# A nanobody against the helical face of sporulation initiation phosphotransferase B

The surface this nanobody covers on sporulation initiation phosphotransferase B, from Planococcaceae, is mostly helical. Aspartate and amide side chains lie beside a hydrophobic patch of leucine and methionine, with strand and loop residues along one edge.

Target sequence: MDKPMTVAQSLRHARHDFLNDLQLIKMNLDLGRLQEAQVLIRSYAEASMHASRLADIGLPLTEEWLLTVNWRFPGFNFQVECQAVTAPTHLDGEFQRFLEDFVELAKQQLSPYQVFDCKILLKSDKAFFEIMISCSENWPDLKLVETDGFTVRKECSEDNTMIVVRARMEG

Starting nanobody: QLQLVESGGGLVQAGGSLRLSCTASGSIGFSGWFRQGPGKEREFVAYINSSQSRRYYADSVKGRFTISRDNAKNTLYLQMNSLKSEDTAVYYCAANDEDDFDDVVWGKGTRVTVSS

This is the structural model for those sequences.
Amino acid sequence: MDKPMTVAQSLRHARHDFLNDLQLIKMNLDLGRLQEAQVLIRSYAEASMHASRLADIGLPLTEEWLLTVNWRFPGFNFQVECQAVTAPTHLDGEFQRFLEDFVELAKQQLSPYQVFDCKILLKSDKAFFEIMISCSENWPDLKLVETDGFTVRKECSEDNTMIVVRARMEG
Amino acid sequence: QLQLVESGGGLVQAGGSLRLSCTASGSIGFSGWFRQGPGKEREFVAYINSSQSRRYYADSVKGRFTISRDNAKNTLYLQMNSLKSEDTAVYYCAANDEDDFDDVVWGKGTRVTVSS
Repeated sequence: MDKPMTVAQSLRHARHDFLNDLQLIKMNLDLGRLQEAQVLIRSYAEASMHASRLADIGLPLTEEWLLTVNWRFPGFNFQVECQAVTAPTHLDGEFQRFLEDFVELAKQQLSPYQVFDCKILLKSDKAFFEIMISCSENWPDLKLVETDGFTVRKECSEDNTMIVVRARMEG
Repeated sequence: QLQLVESGGGLVQAGGSLRLSCTASGSIGFSGWFRQGPGKEREFVAYINSSQSRRYYADSVKGRFTISRDNAKNTLYLQMNSLKSEDTAVYYCAANDEDDFDDVVWGKGTRVTVSS
């Protein structure tokens, strides 16, 4: 993927996803399954609230990457949860490049019909900002690059890889 | 008219695995798996949207079942791991035509029996 998505391409993807979500809600309503429909509505609302929090922490390049990754890389299923309230904004480009490099390396491990389920959690406190990536795959050979701005820790188990990117908030 | 053909059901021991397939006669929009256990109403199992950017699972199967699709083959899959007796049901594939929001098509179902 040598070109970034255009605004028009992104809006088309978002429109189709929205219509599909409405179709699933309608199907459950037509089947008389009101509680399941309510759960789906809540799940969409929660995802939207995390996207709103992500927009507020001052990482526009990282935000765009997180919002579009599932469209760009269909072999991955990323779920993004933002618990951070602030971020070291000068590292935005470095975070985005790390995430892109991670996915480009990880996709080399994909076999046909395989989907990697991954969760990305963003956290902050007064001293630190973290991006935590948890995937339901064992990638002991995945080599990740640190910069002066953050550290990278990788822990692998038989069926999971946890990656923690940790940066100071400027002090 | 969109038609769905399911396969892969059968008898399996508890703790075992089974993979269901659903082949569509044409391009599908959203799609998913539902199931109906003995004496129960049909319940949602898993959903995947057409762009494959969103997957959702019922709490009872989360972590054990994985939905996927191959758009080139118009085929939907359900990988079922760590099967329990409570997973015994007739499993139904559901999908819509990519251009038809209101019309959902269902397969005939495939029976899954999990023995202890």

Each chain is numbered sequentially, without an antibody numbering scheme. All structures and changes in binding described here are predictions, not measurements. Each variant is made from and compared with the current lead, initially the starting nanobody.

## The polar patch and its flanks

In S50K/V104L, the binder gives up Ser50, which hydrogen-bonds to target Asn20 through both backbone and side chain, and Val104, which rests on target Met27. Predicted binding is about the same, and the lead stays. Lys50 keeps the backbone bond and Leu104 still meets Met27, suggesting that the serine hydroxyl is dispensable.

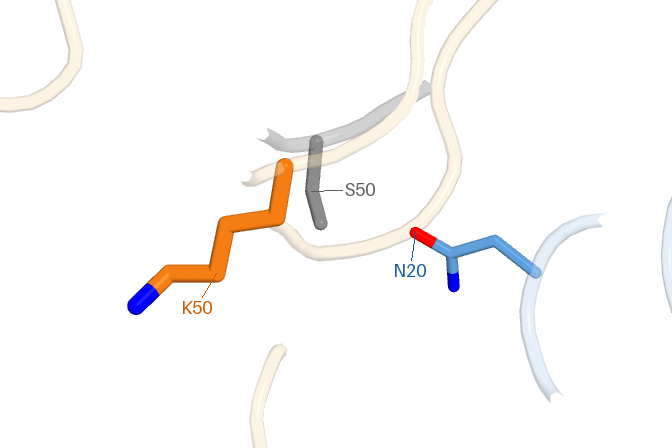
S50K beside target Asn20, with the old side chain gray, the new one orange and the target blue. Only one of the repeated predictions is pictured each time, with dashes for its possible hydrogen bonds; the text goes by what most predictions agree on, which may be fewer bonds.

R55G/Y56G removes two binder side chains: Arg55, which lies against target Asn77 and Val115, and Tyr56, against target Leu40. The pair is predicted to destabilize the complex greatly and is dropped. No reliable binding arrangement emerges. Lost packing and a more flexible backbone could both contribute.

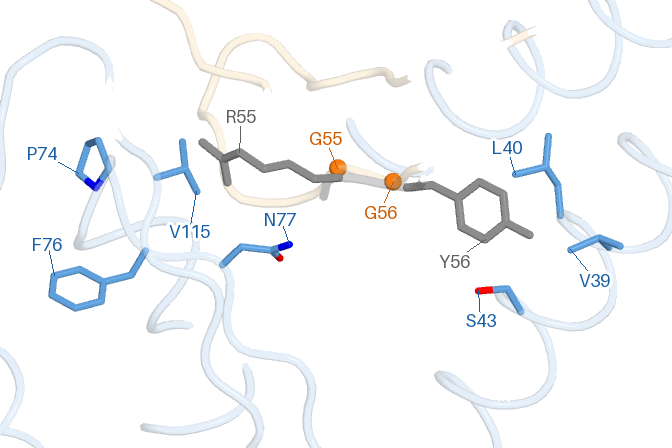
R55G/Y56G with target Leu40, Asn77 and Val115.

Binder Tyr47 spans target Asn20 and Leu24, and Y47R exchanges its ring for a flexible, charged chain. By the model, this variant is far less likely to bind, so tyrosine stays. Its placement is uncertain, but arginine is plausibly a poor cover for the leucine.

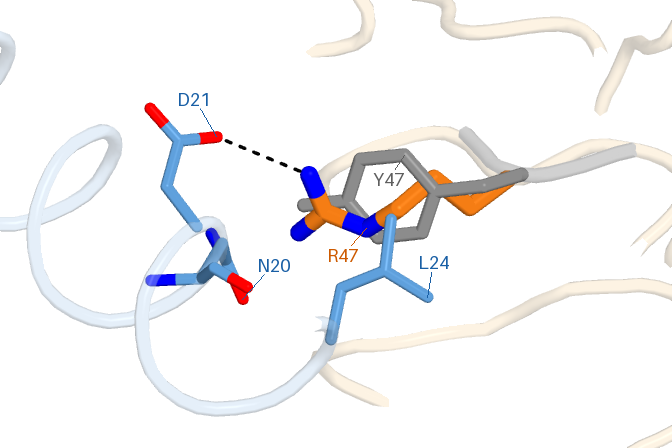
Y47R with target Asn20, Asp21 and Leu24.

R54K shortens binder Arg54, which packs against target Asp21 and forms a salt bridge with it. Expected affinity hardly changes, and the lead keeps arginine. Lysine preserves the salt bridge without the packing, so charge seems to matter most here.

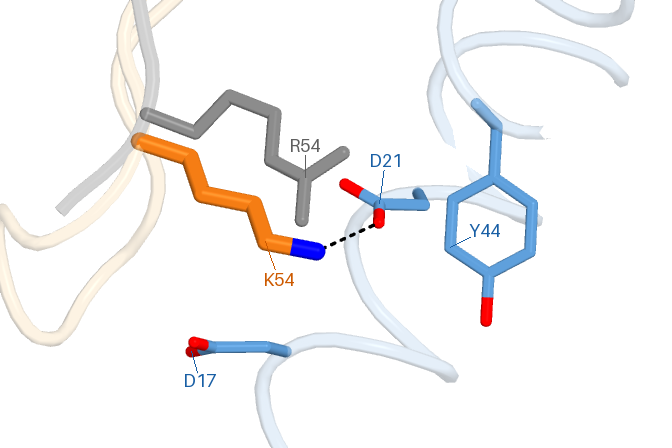
R54K with target Asp17, Asp21 and Tyr44.

Y47L/F101N replaces two binder rings: Tyr47, on target Asn20 and Leu24, and Phe101, on target Leu22, Gln23 and Lys26. It is expected to reduce affinity sharply and is discarded. The model cannot place this variant with confidence. Loss of aromatic surface is a likely cause, though neither mutation can be singled out.

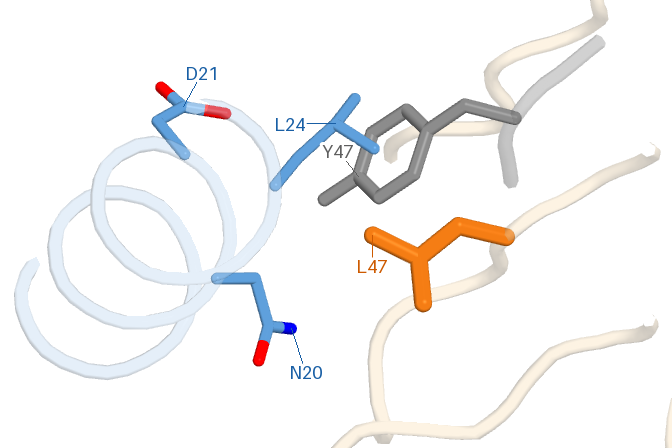
Y47L with target Asn20, Asp21 and Leu24.

Y47W/N49D enlarges the same Tyr47 and puts a charge on binder Asn49, which hydrogen-bonds to target Asp17 and touches Asn20. The variant is predicted to destabilize the complex and is not kept. Its contacts are unresolved, but the carboxylate might repel Asp17, or the indole might fit poorly.

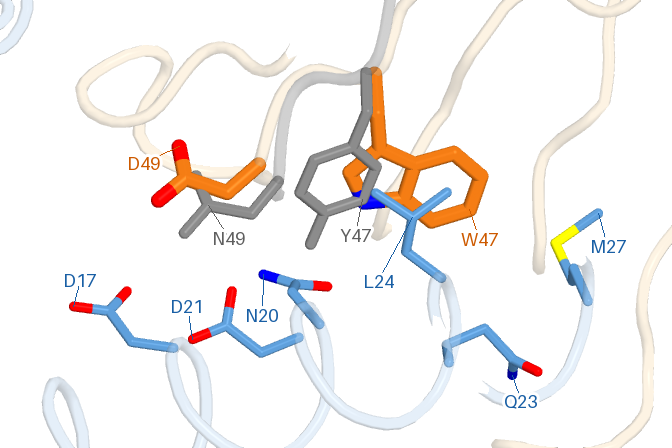
Y47W/N49D with target Asp17, Asn20, Asp21 and Leu24.

## The two ends of the interface

R55V/N96L alters binder Arg55, on target Asn77 and Val115, and binder Asn96, which grazes target Gln23. The model makes binding less likely, and the lead stands. There is no dependable structure to inspect, although valine may be too short to reach arginine's partners.

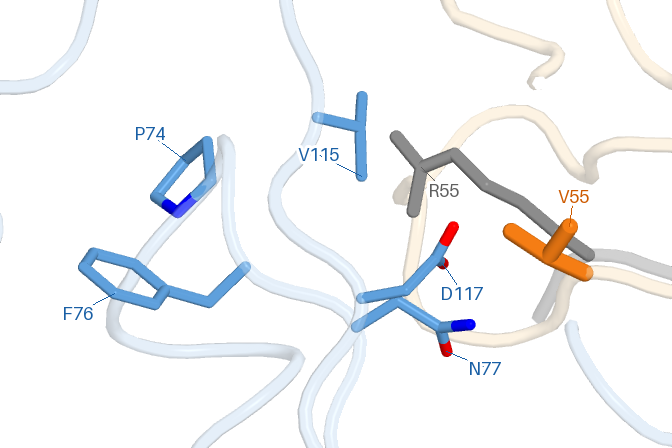
R55V with target Pro74, Asn77 and Val115.

Binder Ser53 hydrogen-bonds to target Asp17 and sits against Asn70 and Trp71. S53F/N96T changes it along with binder Asn96, at the fringe of target Gln23. Predicted stability is essentially unchanged, and neither mutation is adopted. Phe53 touches all three of serine's partners without the hydrogen bond, Thr96 remains peripheral, and binder Tyr56 gains target Leu24. Added packing may offset the lost bond.

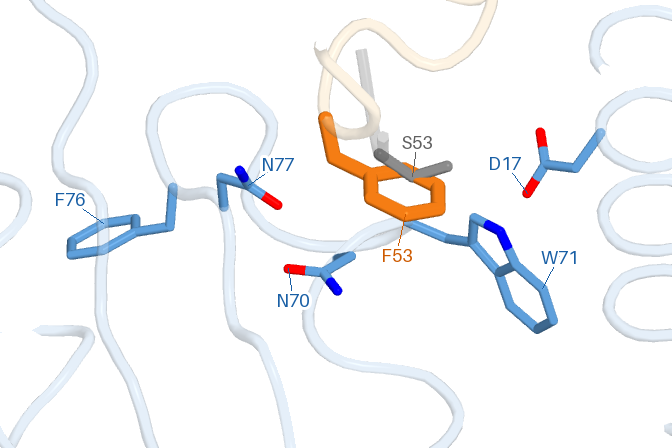
S53F with target Asp17, Asn70 and Trp71.

V104A trims binder Val104 where it meets target Met27. The mutation is expected to enhance affinity, and this variant becomes the current lead. Alanine still reaches Met27, while binder Asp103 gains a salt bridge to target Lys26 but also approaches the like charge of target Asp30. The loop may settle differently around a methyl group. Leucine was tolerated earlier, so simple crowding is an incomplete explanation.

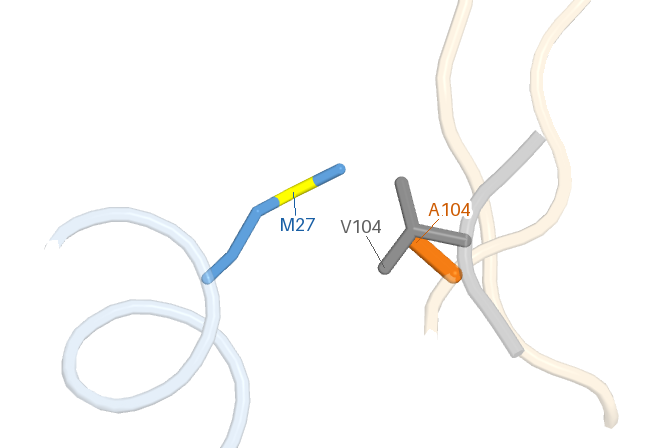
V104A with target Met27.

Q52G strips the side chain from binder Gln52, which leans on target Pro74. A less stable complex is predicted, so glutamine remains. Glycine only brushes target Asn70 and Pro74, and it may also loosen the binder's loop.

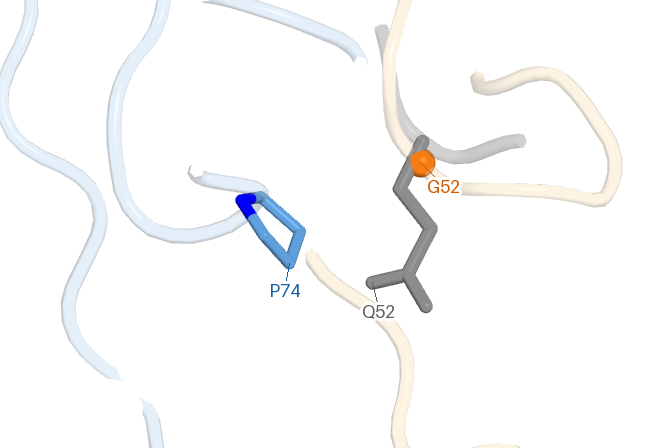
Q52G with target Pro74.

## Across the helices

Y56W widens the ring of binder Tyr56, whose partner is target Leu40. This variant is more likely to bind, by the model, and takes over as the current lead, with Ala104 retained. Trp56 reaches target Asp21, Leu24 and Tyr44 as well as Leu40. The broader packing probably explains the gain, which comes even as binder Asp103 loses both its bridge to target Lys26 and its proximity to Asp30.

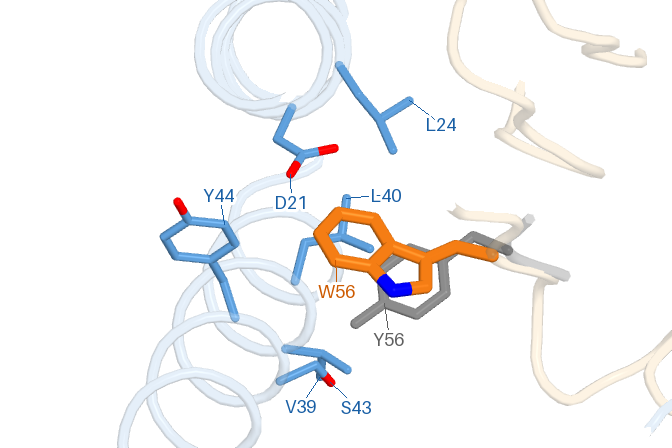
Y56W with target Asp21, Leu24, Leu40 and Tyr44.

Binder Arg55 now hydrogen-bonds to the backbone of target Pro74, besides touching Asn77 and Val115, while binder Asp102 skims target Lys26. R55K/D102Y changes both. A large reduction in affinity is expected, and the pair is set aside. Lys55 keeps the packing but loses the hydrogen bond, and binder Trp56 loses target Asp21, Leu24 and Tyr44. These losses apparently outweigh the gains: Tyr102 lies on Lys26 and makes a backbone hydrogen bond to target Gln23, and binder Phe101 reaches target His16. Either mutation could be responsible.

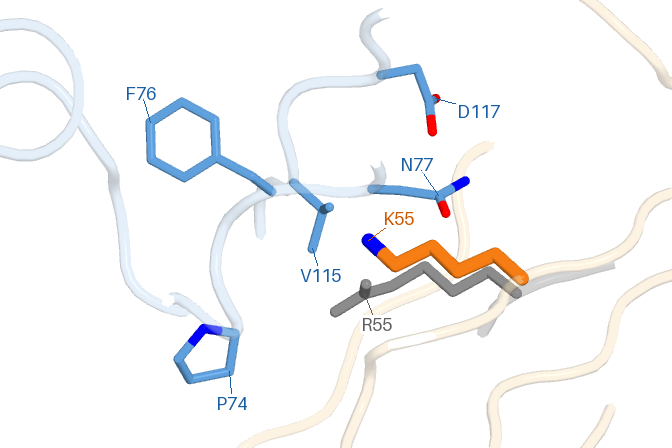
R55K with target Pro74, Phe76, Asn77 and Val115.

N96S/F101Y shortens binder Asn96, here hydrogen-bonded to target Gln23, and adds a hydroxyl to binder Phe101, on target Leu22, Gln23 and Lys26. Together they are predicted to stabilize the complex, and both enter the current lead. Ser96 scarcely reaches Gln23, and Tyr101 shifts to target His16 and Leu19. Binder Asp100 bonds to Gln23 through its backbone, and binder Asp103 regains its bridge to Lys26. The benefit may come from rearrangement of the whole loop.

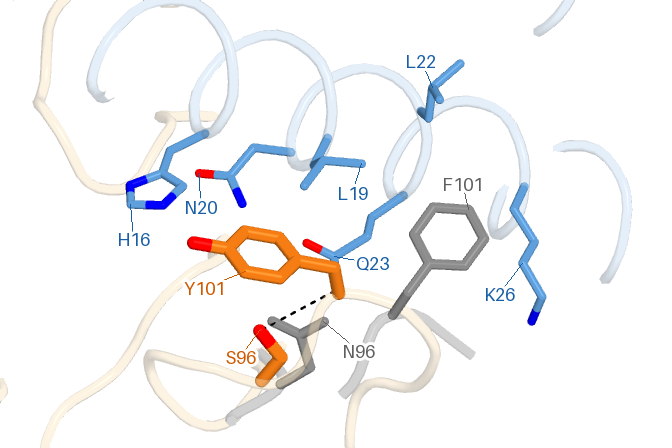
N96S/F101Y with target His16, Leu19, Gln23 and Lys26.

## The binder loop over target Pro74 and Asn20

Q52Y places a ring at binder Gln52, which in this lead makes only glancing contact with target Asn70. The mutation is expected to reduce affinity and is not carried forward. Tyr52 settles against target Pro74, but the bridge from binder Asp103 to target Lys26 disappears. Since Y56W also lost that bridge, the contacts do not clearly explain the result.

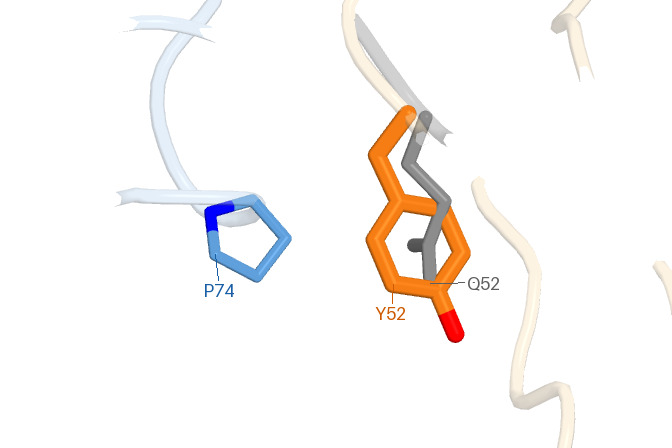
Q52Y with target Pro74.

N49S/S50G shrinks binder Asn49, which hydrogen-bonds to target Asp17 and touches Asn20, and binder Ser50, whose backbone and hydroxyl both bond to Asn20. The model rates this variant more likely to bind, and it becomes the current lead. Ser49 preserves asparagine's contacts, and Gly50 keeps the backbone bond. Binder Arg54 gains packing against Asp17, while binder Trp106 loses target Leu31. Smaller residues may let the loop seat more closely, though their separate effects are unknown.

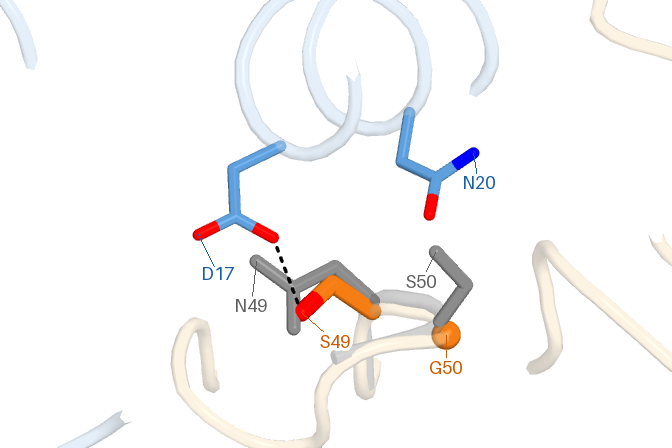
N49S/S50G with target Asp17 and Asn20.

## The whole interface

The best design carries N49S/S50G/Y56W/N96S/F101Y/V104A. By the model, it is far more likely to bind than the starting nanobody, and its interface is predicted with confidence.

Final sequence: QLQLVESGGGLVQAGGSLRLSCTASGSIGFSGWFRQGPGKEREFVAYISGSQSRRWYADSVKGRFTISRDNAKNTLYLQMNSLKSEDTAVYYCAASDEDDYDDAVWGKGTRVTVSS

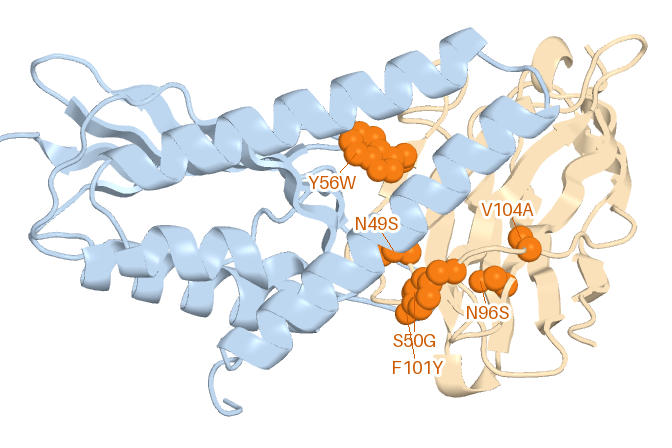
The final complex, with the target pale blue, the binder pale orange and side chains that differ from the start as orange spheres.

The predictions favor aromatic binder residues over the helices: Tyr47 on target Asn20, Asp21 and Leu24, Trp56 on target Leu24 and Leu40, and Tyr101, introduced together with Ser96, on target His16, Leu19 and Gln23. Target Met27 is covered by binder Phe30, Phe34 and Trp106, with alanine preferred at binder position 104.

At the polar patch, the model favors the small binder pair Ser49 and Gly50, which hydrogen-bond to target Asp17 and Asn20. Either arginine or lysine serves at binder position 54, opposite target Asp21. At the edge, it favors keeping binder Gln52 and Arg55, the latter bonded to the backbone of target Pro74 and Phe76.

The predictions argue against arginine at binder position 47 and against glycine or tyrosine at 52. Other replacements of Tyr47, any tested replacement of Arg55, an acid at 49, tyrosine at 102 and removal of the rings at 56 or 101 also look unfavorable, although that evidence comes only from paired mutations.